# Covering a Loop-and-Helix Surface on a DNA-Binding Protein

The surface covered by this 86-residue minibinder belongs to a DNA-binding protein. It combines a loop rich in proline and phenylalanine with the flanking helices, so apolar patches lie beside charged and polar groups. Every structure and every change in binding described here was computed by a model; nothing was measured in the laboratory.

Target sequence: MHSPCRSRAMVAVLNPLALTERLRVPDRTILSPSAMAGLLDLSQQELAELAGVHRNSLRVHPESPRVQDLLRNLSRLLVAMAQIQPDERQLVFHLKNTPIPAFEFATLLEVVKQGRTDDALTYLRTVAAGAAG

Starting binder sequence: SEKERKRAIRKFNRVVNRLEKRNLRYVKRLAKKYKKDKEERKKIEKMRKRVKKRYKKSRKGFKKNPEDYPSNDYLVFRHDLNMKAA

Predicted starting complex, target first:
């Protein structure tokens, strides 16, 4: 029996398999916009802006390609970040707040908003290779 | 307690101010390197504004929810890692 106390553990590790199930809409094969917004502590408006859709589209058409592509891209980014530091709170903080010189001091979240998720993933692979030494 | 919270805010602000200064020093070196290039100067001024905006947000965010923030040592570690990758 493992400890169920998530709120007291500062080491809530982001696991790729657990992330997908955590984000999935129950009884469907699509990812939940509200689950991602909750994980990242983003408003519905902020998530809609990242997807390039109106806020109502997140609720009415969560299955749309634009919404699902964004959710998949954010999931891929979180998994890549976890290879450097798996602590969920630190991942979310750095995603939203850390200015990165290689991206003209944009944050990774801003890079995603620019439609450059692949650039962010390449950067994270470079950083992970250097950290592993 | 309120005294511990104020002390934590001051310590966080000192670290963030130091990291901001390091980032702005890097931006200043770029501005010197490209001072005759109008297009690059515009990009560099945008960089300067982003740095200031992000650390201003971090100071505000820490004041509201300090428990959501990583340790000061880890902030410095991440900063150094990102600078090496630049």
């Amino acid at each position: 029996m493992h400890s169920p106390c998530r709120s007291r553990a500062m080491v809530a590790v982001l696991n790729p398999l657990a992330l997908t199930e955590r984000l999935r809409v129950p009884d469907r094969t699509i990812l939940s916009p509200s689950a991602m917004a909750g994980l990242l502590d983003l408003s519905q408006q902020e998530l809609a802006e990242l997807a390039g859709v109106h806020r109502n589209s997140l609720r009415v058409h969560p299955e749309s390609p634009r919404v699902q592509d964004l959710l998949r891209n954010l999931s891929r980014l979180l998994v890549a970040m976890a290879q450097i530091q798996p602590d969920e709170r630190q991942l979310v903080f750095h995603l939203k707040n850390t200015p990165i010189p290689a991206f003209e001091f944009a944050t990774l979240l801003e890079v995603v908003k620019q439609g450059r998720t692949d650039d962010a993933l390449t950067y994270l692979r470079t950083v992970a290779a250097g950290a592993a030494g | 307690s309120e005294k511990e919270r104020k002390r934590a805010i001051r310590k966080f602000n000192r670290v963030v101010n130091r990291l901001e200064k390091r980032n702005l020093r890097y931006v200043k070196r770029l501005a010197k390197k490209y001072k005759k290039d109008k297009e690059e100067r515009k990009k560099i001024e945008k960089m300067r504004k982003r740095v200031k905006k992000r650390y201003k947000k971090s100071r505000k965010g820490f004041k509201k929810n300090p428990e959501d923030y990583p340790s000061n040592d880890y902030l410095v570690f991440r900063h150094d890692l990102n600078m090496k990758a630049a």

On the target, the loop ran from Thr98 to Thr107, with Phe105 its most heavily covered residue. Binder helices 1 and 2 met Phe105 through Asn23, Tyr26, Val27, Met47, Arg50 and Val51. Arg50 also paired with target Glu104, and binder Arg54 with target Glu110. Further along, the binder's Asp68 formed a salt bridge with target Arg89, while Tyr69, Pro70 and Leu75 covered target Phe93. Binder helix 3 ran past target His94 and reached Val127 and Tyr123.

## 1. M47Q

The edit M47Q left the binder a much weaker binder, by prediction, and the parent sequence was kept. Met47, on binder helix 2, had lain against target Glu104 and Phe105. With Gln47, the model no longer placed the complex dependably, so no new contacts could be read. Exchanging an apolar side chain for a polar one beside Phe105 may have contributed, but that alone does not explain the loss of the whole arrangement.

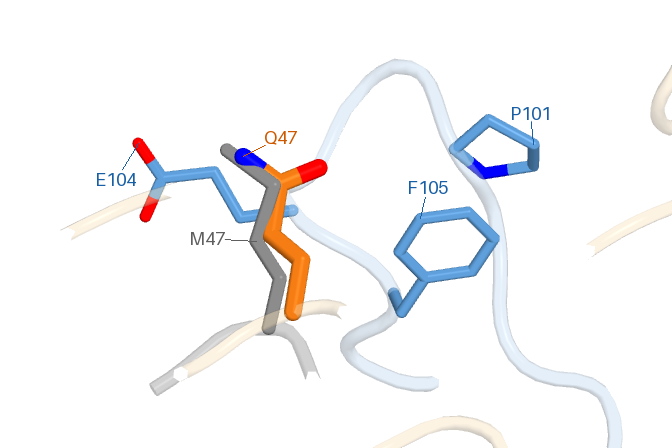
M47Q on the binder, with target Pro101, Glu104 and Phe105; the old side chain is gray, the new one orange and the target's residues blue. The close-ups each come from a single predicted structure, whose polar contacts are dashed; the discussion ignores those that don't recur across predictions.

## 2. Y55K

Judged against the parent sequence, Y55K conferred greatly diminished predicted binding to the target, and it was not carried forward. Tyr55, on binder helix 2, had rested against target Pro99. The Lys55 mutant gave no trustworthy placement, so its contacts remained unknown. A plausible reason is that an aromatic ring suits a proline surface better than a flexible, charged chain does.

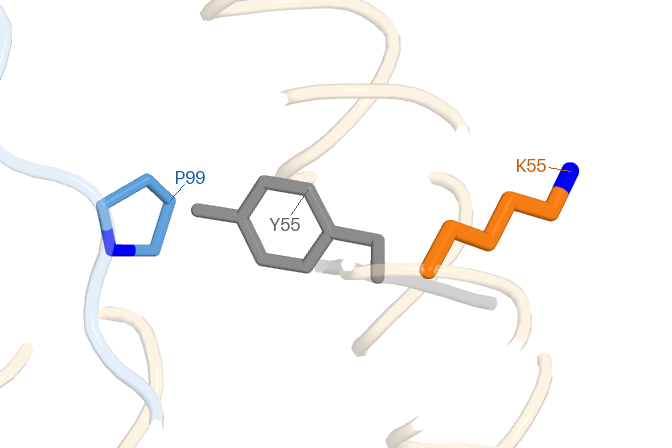
Y55K on the binder, shown with target Pro99.

## 3. Y74D

Carrying Y74D, the binder was predicted to attach to the target far more firmly, and the mutant became the new parent sequence. Tyr74, on binder helix 3, had covered target Gln85, Gln90 and His94. Asp74 gave up that broad contact for a hydrogen bond to His94. Elsewhere, binder Lys57 gained a hydrogen bond to target Asn97. The likely reason is that a small acidic group suited this polar, histidine-containing patch better than a bulky ring.

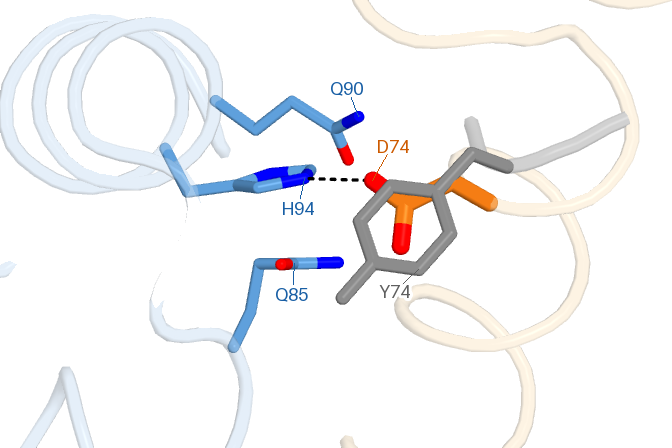
Y74D on the binder, shown with target Gln85, Gln90 and His94.

## 4. L81F

With L81F on the binder, predicted binding was down against the parent sequence, which stayed in place. Leu81, on binder helix 3, had touched target Val127 and Ala131; Phe81 kept only Val127. Binder Pro70 gained contact with target His94, but the Lys57 hydrogen bond to Asn97 disappeared. The larger aromatic ring probably fitted less well than leucine beside these small apolar residues.

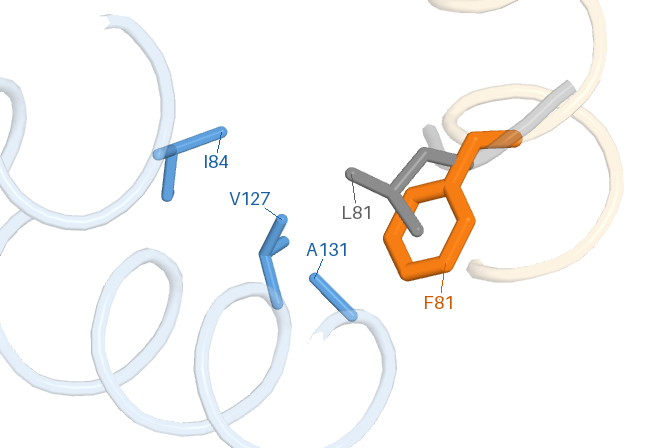
L81F on the binder, shown with target Ile84, Val127 and Ala131.

## 5. E4M

Against the target, the E4M mutant was predicted to perform on a par with the parent sequence, which was retained. Glu4, on binder helix 1, had no lasting contact with the target, and neither did Met4. With nothing engaged before or after, exchanging charge for an apolar chain probably had little to act on.

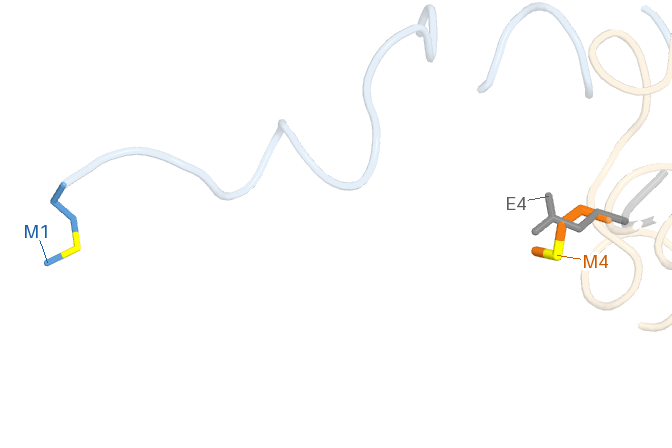
E4M on the binder, shown with target Met1.

## 6. E4D

The edit E4D left the binder an equally good binder, as far as the model could tell, and the parent sequence did not change. Asp4 kept the negative charge of Glu4 on a shorter side chain. Neither residue held a stable contact with the target, which fits the absence of a clear effect.

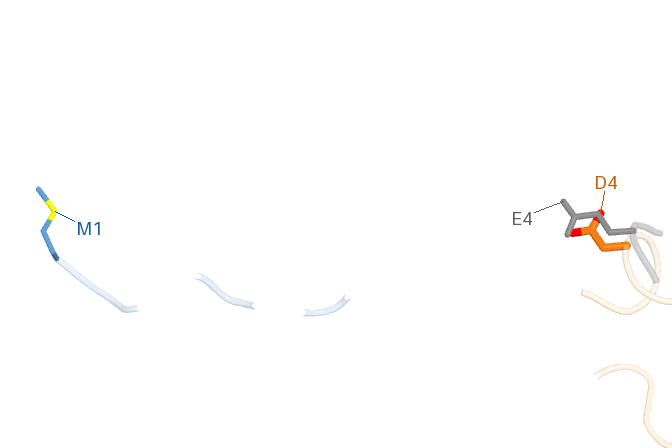
E4D on the binder, shown with target Met1.

## 7. R78M and N82T

Judged against the parent sequence, R78M and N82T together conferred no clear change in predicted binding, and neither was carried forward. Both positions lie on binder helix 3. Arg78 had touched target His94; Met78 reached Met81 and Ile84 as well. Asn82 had lain against target Ile100 and hydrogen-bonded to Tyr123, whereas Thr82 made only slight contacts around the loop and Tyr123.

Binder Tyr26 gained contact with target Pro101 and Asp74 gained packing on His94, while Met83 lost Pro101 and Lys57 lost its bond to Asn97. Apolar gains at 78 may have offset polar losses at 82, but the pair cannot be separated.

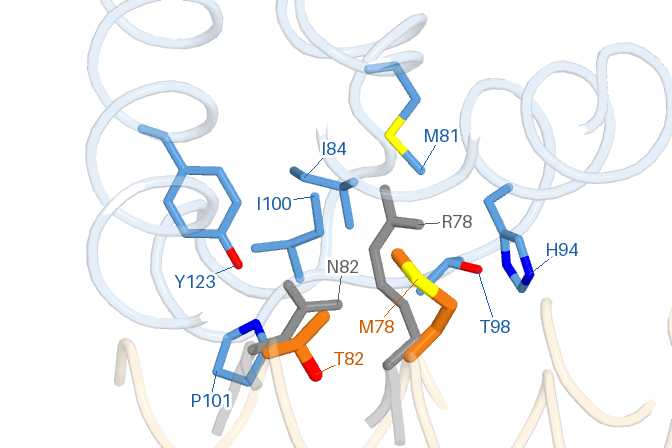
R78M and N82T on the binder, shown with target Met81, Ile84, His94, Thr98, Ile100, Pro101 and Tyr123.

## 8. L81T

Carrying L81T, the binder was predicted to attach to the target less firmly, so the parent sequence stood. Leu81 had covered target Val127 and Ala131; Thr81 held neither steadily, and the whole binder shifted. Asp74 now hydrogen-bonded to target Gln90 and, through its backbone, to His94, and binder Phe77 met Met81. Against this, Arg54 lost Thr107, Lys57 lost Asn97 and Pro70 lost Gln90. Threonine is smaller and more polar than leucine, which probably left the apolar patch poorly filled.

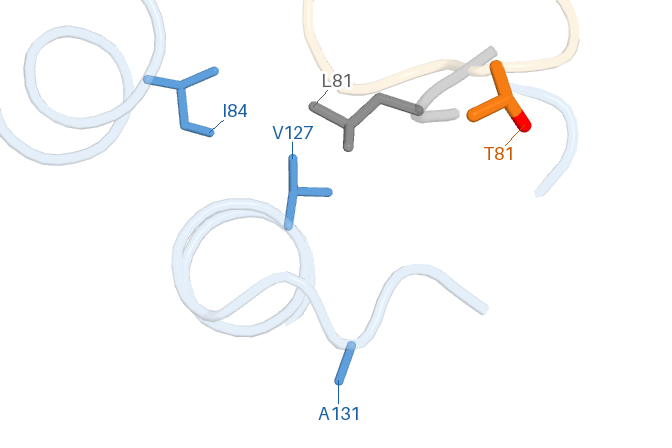
L81T on the binder, shown with target Ile84, Val127 and Ala131.

## 9. N23S and R78F

With N23S and R78F on the binder, predicted binding was up against the parent sequence, and the double mutant became the new parent. Ser23, on binder helix 1, still touched target Phe105, as Asn23 had. On helix 3, Arg78 had met only target His94, whereas Phe78 also covered Met81, Ile84 and Gln85. Asp74 gained packing on His94.

The broader apolar contact at 78 is the more visible change and may account for the gain. Still, the edits were made together, so neither can be given the credit.

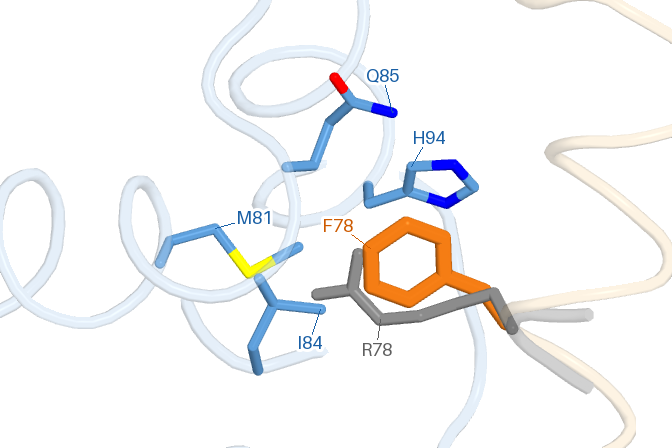
R78F on the binder, shown with target Met81, Ile84, Gln85 and His94.

## 10. E67H and S71V

Against the target, the mutant with E67H and S71V was predicted to perform far worse than the parent sequence, and both edits were dropped. Both positions lie in a binder loop. His67 kept the backbone hydrogen bond to target Arg89 that Glu67 had made, and Val71, like Ser71, only grazed Gln90. Elsewhere, Arg54 lost its hydrogen bond to the backbone of target Lys96, and Phe78 lost Met81.

These changes seem too small to explain so large a drop. Removing a negative charge near Arg89 may have mattered, but the pair leaves that unresolved.

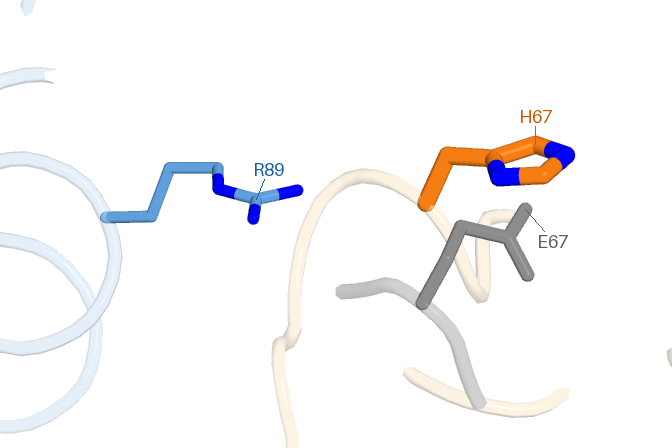
E67H on the binder, shown with target Arg89.

## 11. D68K and L75W

The edits D68K and L75W left the binder a weaker binder, by prediction, and the parent sequence was kept. In the binder loop, Asp68 had formed a salt bridge with target Arg89; Lys68 made only passing contact with Arg89 and Phe93. On helix 3, Trp75 still covered Phe93, as Leu75 had. The backbone of Ser71 gained a hydrogen bond to target Gln90, while Asp74 lost its packing on His94.

Placing a positive charge near Arg89 is a likely part of the cost, though the effect of L75W was not isolated.

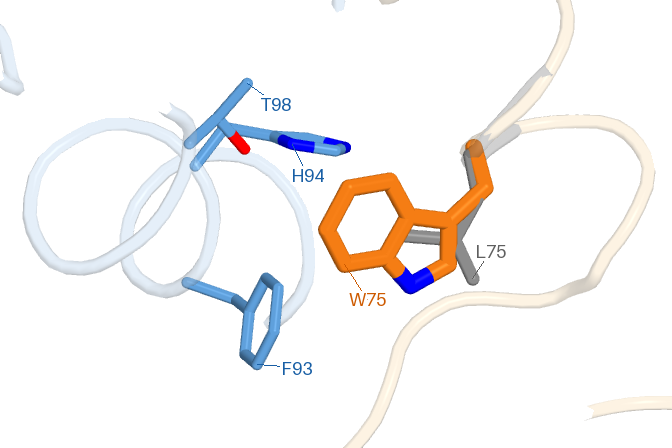
L75W on the binder, shown with target Phe93, His94 and Thr98.

## 12. R54N

Judged against the parent sequence, R54N conferred diminished predicted binding to the target and was not adopted. Arg54, on binder helix 2, had formed a salt bridge with target Glu110 and a hydrogen bond to the backbone of Lys96, while touching Pro99 and Thr107. Asn54 kept only the last two contacts. Lys57 picked up a hydrogen bond to the Lys96 backbone, but Glu67 lost its backbone bond to Arg89. The shorter, uncharged side chain could not replace the pairing with Glu110, which probably explains the loss.

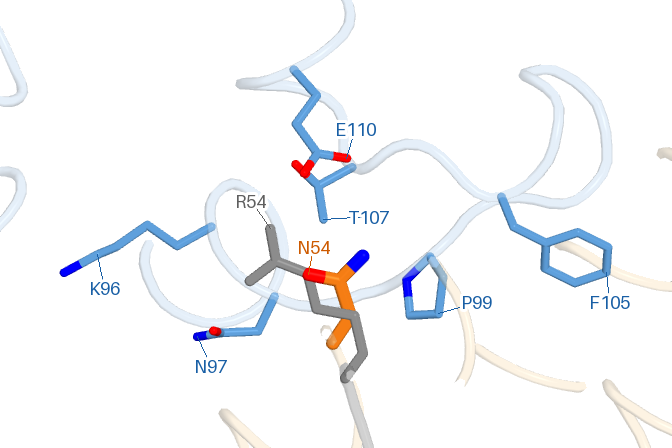
R54N on the binder, shown with target Lys96, Asn97, Pro99, Phe105, Thr107 and Glu110.

## 13. F77R

Carrying F77R, the binder was predicted to attach to the target with about equal firmness, and the parent sequence remained. Phe77, on binder helix 3, had only brushed target Ile84; Arg77 hydrogen-bonded to that residue's backbone. Tyr26 gained contact with target Pro101, but Arg54 lost its hydrogen bond to the Lys96 backbone. The gains and losses may have roughly cancelled.

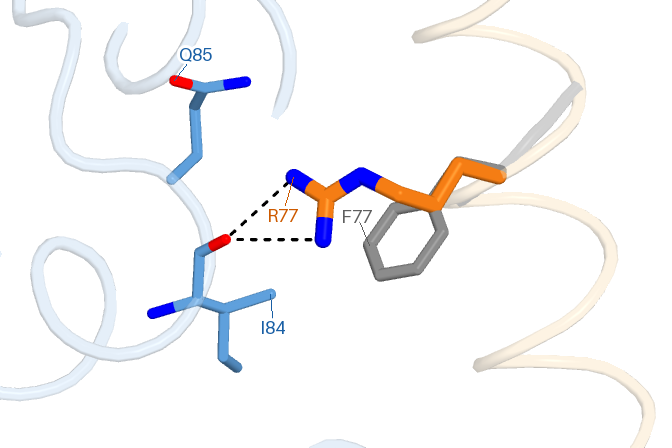
F77R on the binder, shown with target Ile84 and Gln85.

## 14. S58Q

With S58Q on the binder, predicted binding was flat against the parent sequence, which was retained. Ser58, on binder helix 2, had just reached target Phe93. The longer Gln58 covered Phe93 more fully and hydrogen-bonded to the backbone of Asn97, and binder Phe77 gained contact with Ile84. The contacts do not show why these additions brought no clear benefit.

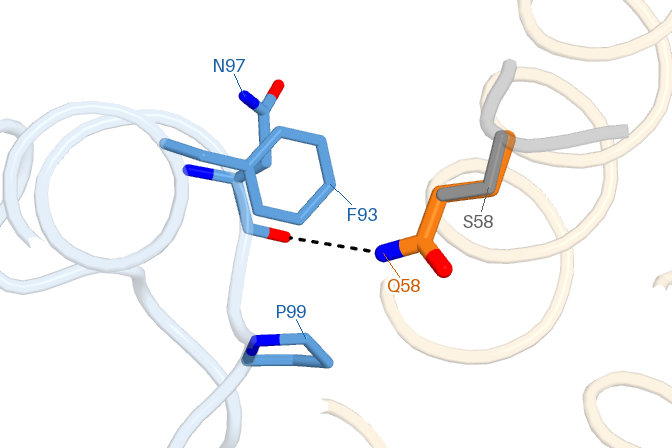
S58Q on the binder, shown with target Phe93, Asn97 and Pro99.

## 15. M47Q and S58Q

Against the target, the mutant with M47Q and S58Q was predicted to perform on a par with the parent sequence, and neither edit was carried forward. Gln47 kept the contacts of Met47 with target Glu104 and Phe105. Gln58 again covered Phe93 and hydrogen-bonded to the Asn97 backbone. In this background, which already carried Y74D, N23S and R78F, glutamine at 47 was evidently compatible with a stable arrangement, unlike in the starting design.

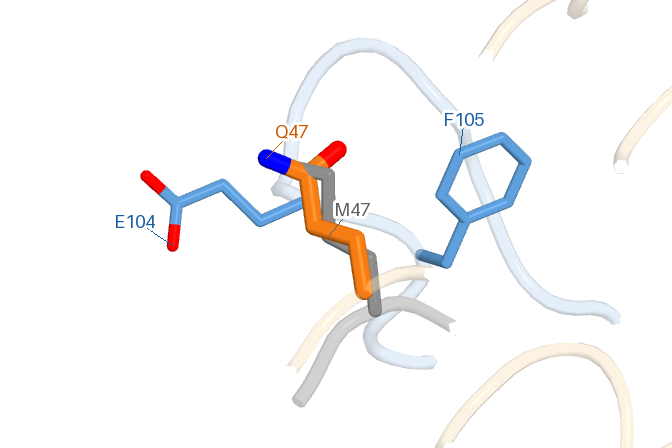
M47Q on the binder, shown with target Glu104 and Phe105.

## 16. M47Q and F77R

The edits M47Q and F77R left the binder an equally good binder, by prediction, and the parent sequence was unchanged. Gln47 again held target Glu104 and Phe105, and Arg77 again hydrogen-bonded to the Ile84 backbone. Tyr26 gained Pro101, while Arg54 lost both the Lys96 backbone and Thr107. Since the contacts at 47 persisted, the neutral result is unsurprising, though the two edits could still have had opposing effects.

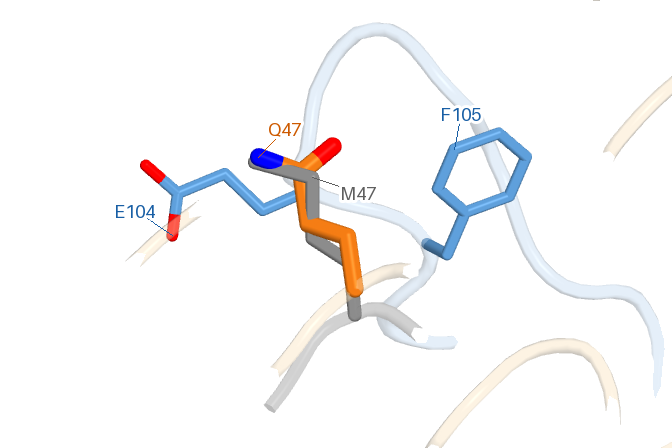
M47Q on the binder, shown with target Glu104 and Phe105.

## The final design

The best design was the mutant from the ninth section, carrying N23S, Y74D and R78F. Its predicted binding was far better than that of the starting design.

Final binder sequence: SEKERKRAIRKFNRVVNRLEKRSLRYVKRLAKKYKKDKEERKKIEKMRKRVKKRYKKSRKGFKKNPEDYPSNDDLVFFHDLNMKAA

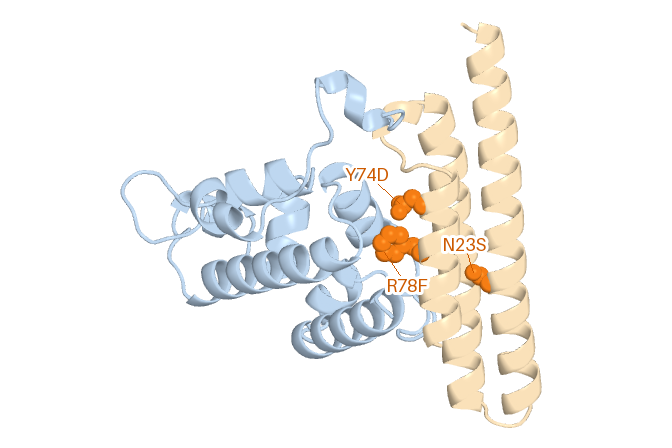
The whole final complex, with the target in pale blue, the binder in pale orange and the side chains that differ from the start as orange spheres.

## What this target wants from a binder

The predictions favored a small acid at binder position 74, facing target His94, and leucine at 81 against Val127 and Ala131, where both a larger aromatic and a smaller polar residue fared worse. They favored arginine at 54 to pair with Glu110, and an aromatic ring at 55 against Pro99; lysine there was very costly.

Position 78 appeared to suit a broad apolar side chain spanning Met81, Ile84 and His94, although both apolar choices were tried only alongside another edit. An acid at 68 facing Arg89 also seemed worth keeping, and replacing Glu67 looked risky, with the same reservation. At 47, methionine was the safer choice: glutamine was very costly in the starting design, yet tolerated later in company with other edits.

Positions 4, 58 and 77 offered little leverage, since no change there clearly altered predicted binding. Tyr26, Val27, Arg50 and Val51 surrounded Phe105 throughout but were never varied, so their importance is inferred only from their contacts. Above all, the predictions advised against placing positive charge near Arg89 or Pro99, and against leaving the Val127 patch underfilled.